# Antibody Fv variants against a Bacillota RNA pyrophosphohydrolase

Target, RNA pyrophosphohydrolase: MYPNYRISVEIILLHEGKVLLTKRAPHCKVAPNVWNVPAGKIKYDEIPIQGMYREAKEEINLDVELLEELSVRNIKSKSGDEDIYRVVFTYLVKPKNDDISSLKLNDEHSEYAWITKEDLDNPKYETLHDDIRKILLTKVFK

Starting Fv: VH: QVQLQESGPGLVKPSQTLSLTCSFSGFSLETEQMAVGWIRQPSGKGLEWLAYINYDSKKFYNPSLKSRLTISKDTSKNQVSLKITSVTAADTAVYFCARFRNTAFNYWGQGTLVTVSS VL: DIQMTQSTSSLSASVGDRVTITCRASQRVDDKFAWYQQKPGKAVKLLIYYADVLRSGVPSRFSGSGSGTDYTLTISSLQQEDFATYFCQQSKDNTVTFGQGTKLEIK

A model of the two together, with the target as the first chain:
Amino acid sequence: MYPNYRISVEIILLHEGKVLLTKRAPHCKVAPNVWNVPAGKIKYDEIPIQGMYREAKEEINLDVELLEELSVRNIKSKSGDEDIYRVVFTYLVKPKNDDISSLKLNDEHSEYAWITKEDLDNPKYETLHDDIRKILLTKVFK
Amino acid sequence: QVQLQESGPGLVKPSQTLSLTCSFSGFSLETEQMAVGWIRQPSGKGLEWLAYINYDSKKFYNPSLKSRLTISKDTSKNQVSLKITSVTAADTAVYFCARFRNTAFNYWGQGTLVTVSS
Amino acid sequence: DIQMTQSTSSLSASVGDRVTITCRASQRVDDKFAWYQQKPGKAVKLLIYYADVLRSGVPSRFSGSGSGTDYTLTISSLQQEDFATYFCQQSKDNTVTFGQGTKLEIK
């Protein structure tokens, strides 16, 4: 029997030296009120890079260009008594034509912020997971 | 603003238990992947890590000292405590508490001197 | 048990010099590595973490490099306020070990 993995993409959007964070809405079933980067699951018959472009449009209404594949990692979590395994692909992107005029969050997010390296020490963003912090600190805000 | 402050007895007699308290502000020890720990420095010598306690209450100790150390936290008071049993003159040092995050101690207290004297 | 060795205990230099301080781990610690500065009567300060990430507010003349077991802290142009003791640190496997320290003194 082969393991059942969920596959997700994460979008690190870089614009004018800053990165976009989004805050999950209070009504979200998982991790309400948590700061994150735009993210989502891939669909059947979709490879991770295709999912990344689709999720960028669905989550924040932007067309993006790939700059770099930053990370592939697995994550283990629990749902009740069941172990949940994910493979997560993290992409560094920029807005197509440097255009953020259409930026619009879907209803899974309550707010967004453009952050600098220094902002990662701000308690406002303390809910941002340390895996994302490490990627930002070591690969993006170098 | 993150701040940590150590408090301790100043002077302890040999064979007694040394008790230290770290009071901190500007963060809560309930935040994911954050810990508070203790480091000591004997006069004119280097830094020696003693222990840290994680946000999920897991405890980690310096293996060479583990049998003498007890770390605990009181998250409602924003405090972390350390006890060192059966002290000797070798335990004379400045004791620091510090916040551990992203694999490093990113904020330190000013330190408190503890002298073990017969 | 991972030992951290700073082979130079004391280093003399002049303002404006490029200074290099080295640290060797007894086994691979990769990016679970940090540098600290300590001045007499002052709190210990984190300078570099993840081996080469500069902490916010630390002057850009400080840089870290290395991977595996061999690590270097560089000060590109030494300033009067940089005379201090520098410690390396590993944090692999939920244990922490510091190097013995390198004291940087004015020449």

The site comprised a target loop from Pro123 to His129 and the flanking helices, which carried Lys117, Glu118 and Asp121 on one side and Asp130, Arg133, Lys134, Leu137 and Thr138 on the other. Initially, the heavy chain met target Glu126, Asp130 and Arg133, while the light chain met target Lys117, Lys134, Leu137 and Thr138.

No variant was made or assayed, and all structures and binding effects are predictions. Residues are numbered sequentially along each chain rather than by an antibody scheme. Each variant was built on and compared with the baseline, the best design up to that point.

## CDR-H3 and the surrounding loops

Predicted affinity after changing heavy-chain Thr31 to Tyr and Arg101 to Met stood below that of the baseline. Thr31 had rested against target Glu126, and Arg101 had formed a salt bridge with target Asp130, despite lying near the positive target Arg133. The variant could not be placed reliably. Methionine cannot form that bridge, a plausible cost, although the bulkier tyrosine may also have mattered.

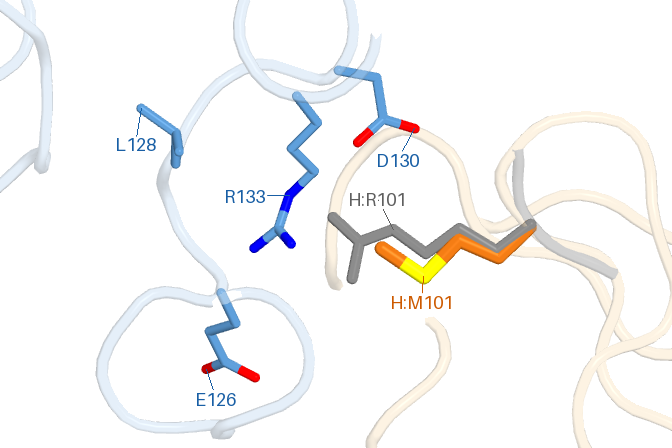
Heavy-chain Arg101 to Met, overlaid on the earlier pose, with the old side chain gray, the new one orange, and target Glu126, Leu128, Asp130 and Arg133 blue. Only one of the repeated predictions is pictured each time, with dashes for its possible hydrogen bonds; the text goes by what most predictions agree on, which may be fewer bonds.

Incorporating heavy-chain Arg101 to Lys and light-chain Ser56 to Met was predicted to reduce affinity. Ser56 had only grazed target Lys117, Glu118 and Asp121, and the new contacts remained uncertain. Lysine keeps the charge but lacks arginine's broad, hydrogen-bonding guanidinium group, so charge alone may have been insufficient. The methionine's effect could not be separated.

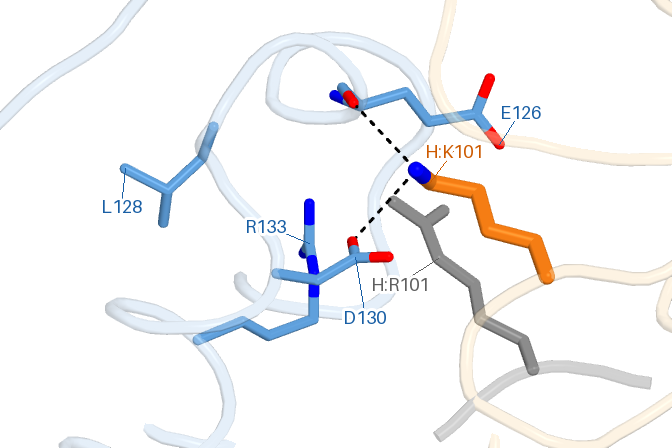
Heavy-chain Arg101 to Lys, with target Glu126, Leu128, Asp130 and Arg133.

Relative to the baseline, the variant with heavy-chain Asn102 to Thr and light-chain Leu54 to Phe was expected to bind worse. Asn102 had lightly contacted target Asp130, Arg133 and Leu137, while the Leu54 backbone had hydrogen-bonded to target Lys117. No dependable arrangement emerged to explain the decline, and the starting design remained the baseline.

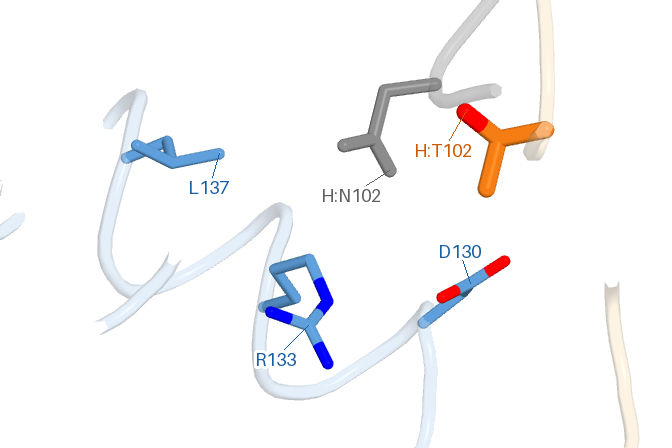
Heavy-chain Asn102 to Thr, with target Asp130, Arg133 and Leu137.

Changing heavy-chain Thr31 to Leu and Asn102 to Glu made the modelled Fv hold the target far more tightly, and both changes were carried forward. Leu31 lay against target Glu126, as threonine had. Glu102 replaced marginal contacts with packing against target Asp130 and Arg133 and a salt bridge to the latter, although it sat near the like charge of Asp130. Heavy-chain Met34 also gained contact with target Glu126, and heavy-chain Arg101 hydrogen-bonded to the backbone of target Leu128. The pair may have seated both loops more closely.

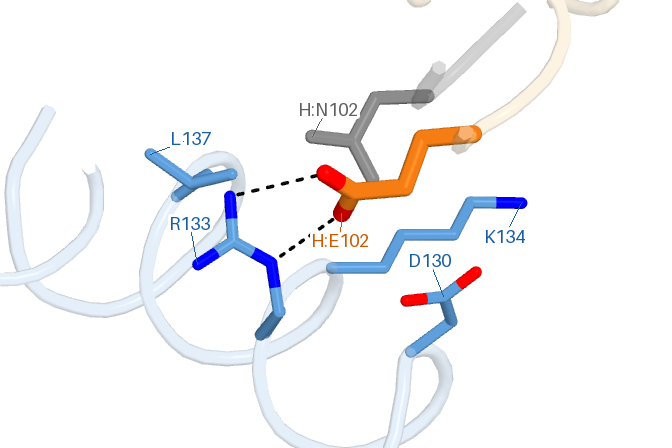
Heavy-chain Asn102 to Glu, with target Asp130, Arg133, Lys134 and Leu137.

## CDR-H1 and the light-chain aromatic patch

With heavy-chain Gln33 to Gly and light-chain Tyr49 to Phe, computed affinity improved, giving a new baseline. Gln33 had hydrogen-bonded to the target backbone at Leu128 and Asp130 and packed against His129 and Asp130, whereas glycine scarcely reached Asp130. Framework residue Phe49 still met target Leu137, a nonpolar contact that needs no hydroxyl. Heavy-chain Leu31 gained contact with target Thr127, while heavy-chain Glu102 lost its packing against target Asp130. These contacts did not readily explain the gain, though glycine may have let the loop settle differently.

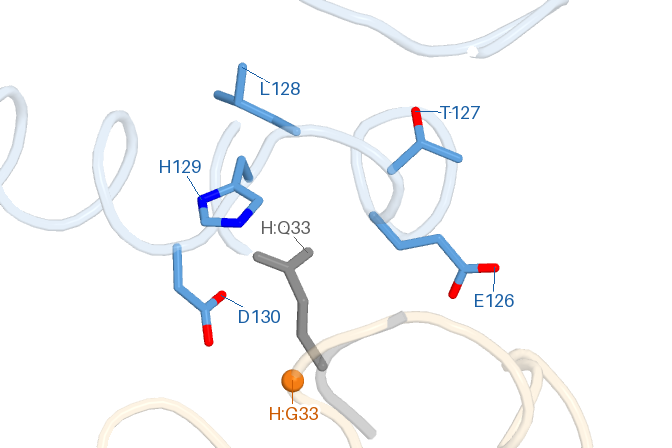
Heavy-chain Gln33 to Gly, with target Glu126, Thr127, Leu128, His129 and Asp130.

Predicted affinity after heavy-chain Phe27 to His and Glu32 to Thr stood about level with the baseline, which was kept. Either ring only brushed target Glu126, and threonine lost a faint contact with target His129, suggesting that both positions were peripheral. A new salt bridge from heavy-chain Arg99 to target Glu126 brought no evident net benefit.

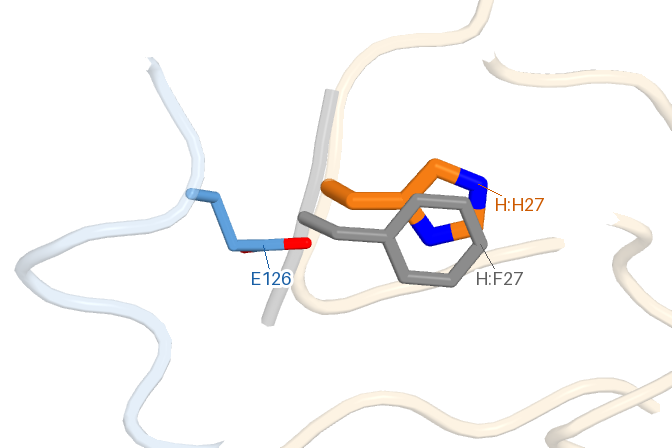
Heavy-chain Phe27 to His, with target Glu126.

Incorporating heavy-chain Ser28 to Asn and Leu31 to Val raised predicted affinity, and both entered the baseline. Serine had hardly met target Glu126, but Asn28 bonded to it through its own backbone. The smaller Val31 preserved packing against target Glu126 and Thr127, so the pair may have fitted this loop better. Heavy-chain Glu102 regained packing against target Asp130 but lost its salt bridge to Arg133, and light-chain Ser56 lost a hydrogen bond to target Asp121.

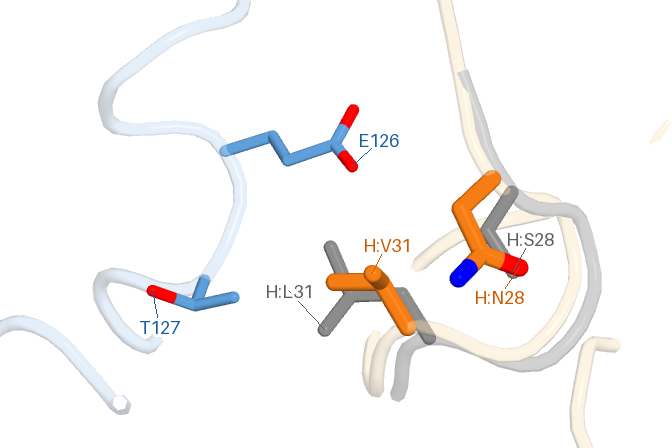
Heavy-chain Leu31 to Val and Ser28 to Asn, with target Glu126 and Thr127.

Relative to that baseline, heavy-chain Met34 to Asp with light-chain Phe49 to Ile was expected to bind far worse, and was dropped. Aspartate put a negative charge beside target Glu126, where methionine had packed, and isoleucine kept little of the ring's contact with target Leu137. Heavy-chain Asn28 lost its bond to target Glu126, and heavy-chain Arg101 its packing against target Arg133, although light-chain Val53 gained contact with target Thr138. Repulsion and poorer nonpolar contact could both have contributed.

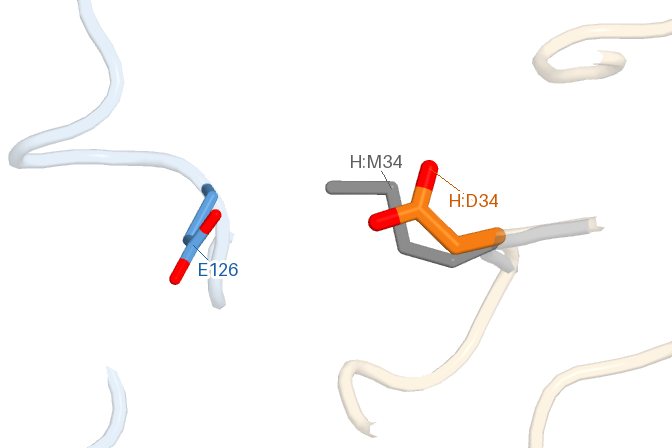
Heavy-chain Met34 to Asp, with target Glu126.

Changing light-chain Tyr50 to Asp and Ser56 to Arg made the modelled Fv hold the target much less tightly, and neither was kept. Tyr50 had lain against target Lys134 and Thr138, and Ser56 against target Glu118. Although the new charges looked complementary to Lys134 and Glu118, no trustworthy complex resulted. Loss of the ring or crowding by arginine may have outweighed any attraction.

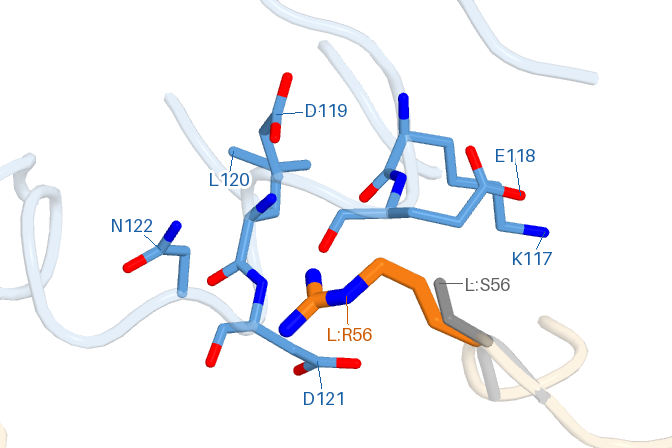
Light-chain Ser56 to Arg, overlaid on the earlier pose, with target Lys117 through Asn122.

With heavy-chain Val31 to Thr and Glu32 to Pro, computed affinity was roughly retained, and the baseline stayed. Threonine kept valine's packing against target Glu126 and added a hydrogen bond to it, but lost contact with target Thr127, perhaps an even exchange. Proline gave up only a slight contact with target His129.

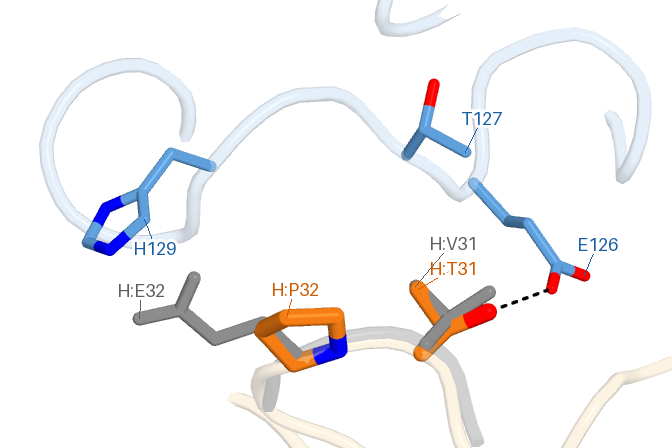
Heavy-chain Val31 to Thr and Glu32 to Pro, with target Glu126, Thr127 and His129.

## The interface rim and charged centre

Predicted affinity after heavy-chain Asn28 to His and Tyr107 to Arg stood close to that of the baseline, and neither was adopted. His28 kept the backbone bond to target Glu126 and added packing and a side-chain hydrogen bond. Arg107 lost tyrosine's glancing contact with target Asp121, which instead formed a salt bridge with light-chain Arg55. Heavy-chain Met34 no longer packed against target Glu126, possibly offsetting these additions.

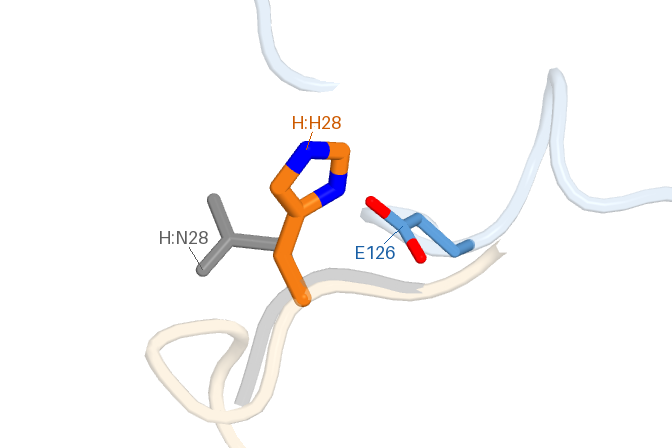
Heavy-chain Asn28 to His, with target Glu126.

Incorporating heavy-chain Arg101 to Asn and light-chain Arg55 to Asn sharply reduced predicted affinity, leaving the baseline in place. Arg101 had bonded to the target backbone at Glu126 and Leu128, packed against target Asp130 and Arg133, and paired with the charge of Asp130. Arg55 had merely skimmed target Asp121. The variant's orientation was unresolved, but a short, neutral residue at position 101 seemed the likelier cause, though it was not tried alone.

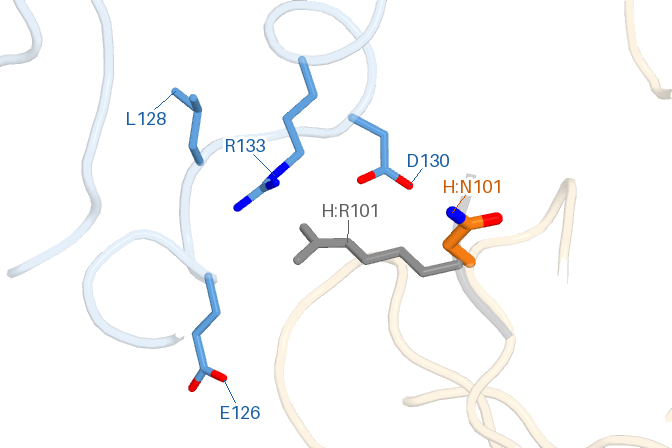
Heavy-chain Arg101 to Asn, overlaid on the earlier pose, with target Glu126, Leu128, Asp130 and Arg133.

Relative to the baseline, heavy-chain Glu32 to Pro with light-chain Lys32 to Tyr was expected to bind about equally, and was not carried forward. Glu32 had grazed target His129 and Lys32 had sat near the positive target Lys134, while neither replacement made a lasting contact. Light-chain Asp52 gained a salt bridge to target Lys142. Any electrostatic benefit may have been cancelled as heavy-chain Asn28 lost its bond to target Glu126 and heavy-chain Glu102 its packing against target Asp130.

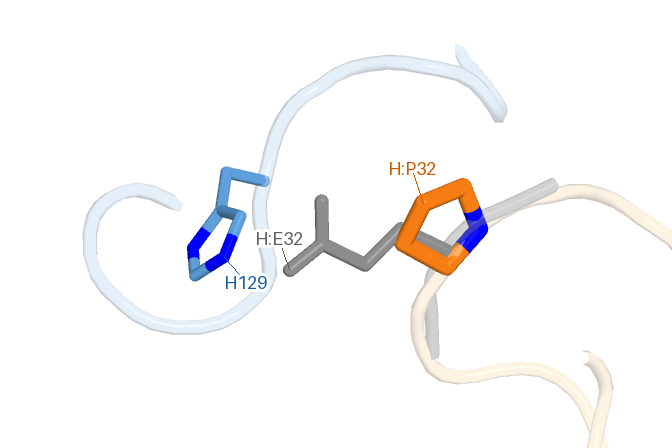
Heavy-chain Glu32 to Pro, with target His129.

Changing heavy-chain Glu102 to Asp and light-chain Tyr50 to Trp made the modelled Fv hold the target less tightly. Asp102 formed a salt bridge with target Arg133 but lost glutamate's packing, while remaining near the negative target Asp130. Heavy-chain Arg101 also lost packing against Asp130. Trp50 kept tyrosine's contacts with target Lys134 and Thr138, and light-chain Val53 gained contact with the latter. The shorter acid may have loosened the centre, although a cost from the larger ring could not be excluded.

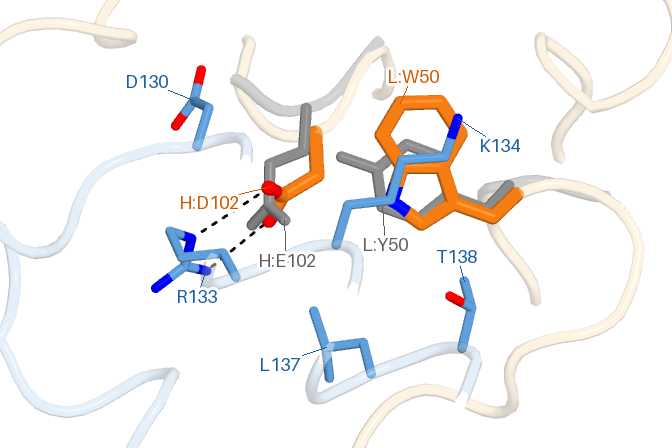
Heavy-chain Glu102 to Asp and light-chain Tyr50 to Trp, with target Asp130, Arg133, Lys134, Leu137 and Thr138.

## The whole interface

The best design combined heavy-chain Ser28 to Asn, Thr31 to Val, Gln33 to Gly and Asn102 to Glu with light-chain Tyr49 to Phe. It was predicted to bind far better than the starting Fv, with a confidently modelled interface.

Its sequence: VH: QVQLQESGPGLVKPSQTLSLTCSFSGFNLEVEGMAVGWIRQPSGKGLEWLAYINYDSKKFYNPSLKSRLTISKDTSKNQVSLKITSVTAADTAVYFCARFRETAFNYWGQGTLVTVSS VL: DIQMTQSTSSLSASVGDRVTITCRASQRVDDKFAWYQQKPGKAVKLLIFYADVLRSGVPSRFSGSGSGTDYTLTISSLQQEDFATYFCQQSKDNTVTFGQGTKLEIK

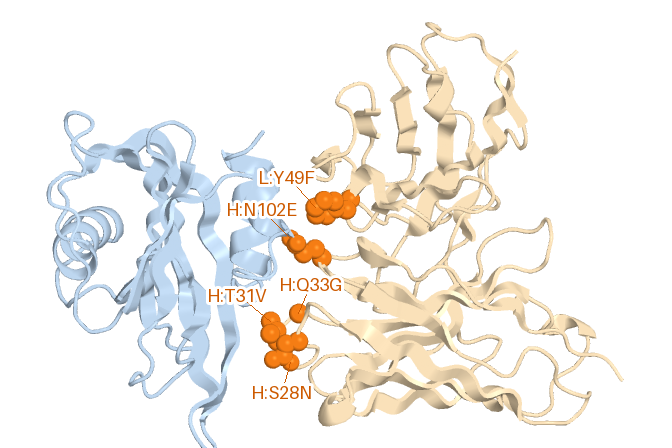
The whole final complex, with the target pale blue, the Fv pale orange, and side chains that differ from the start as orange spheres.

At the centre, the predictions favored arginine at heavy-chain 101, engaging target Asp130 and the adjacent backbone, and glutamate at 102, whose packing seemed more useful than a salt bridge to target Arg133. Along the target's Glu126 loop, they favored a backbone hydrogen bond from heavy-chain 28, compact valine or threonine at 31, glycine at 33 and uncharged methionine at 34. On the light chain, they favored Phe49 against target Leu137 and Tyr50 against target Lys134 and Thr138, supported by the unvaried Asp31 salt bridge to target Lys134 and the Leu54 backbone bond to target Lys117.

The predictions argued against replacing heavy-chain Arg101, shortening Glu102, placing an acid at heavy-chain 34 or removing either light-chain ring, and extra salt bridges at the rim offered little. Because every change came in a pair, these preferences for individual positions remain inferences.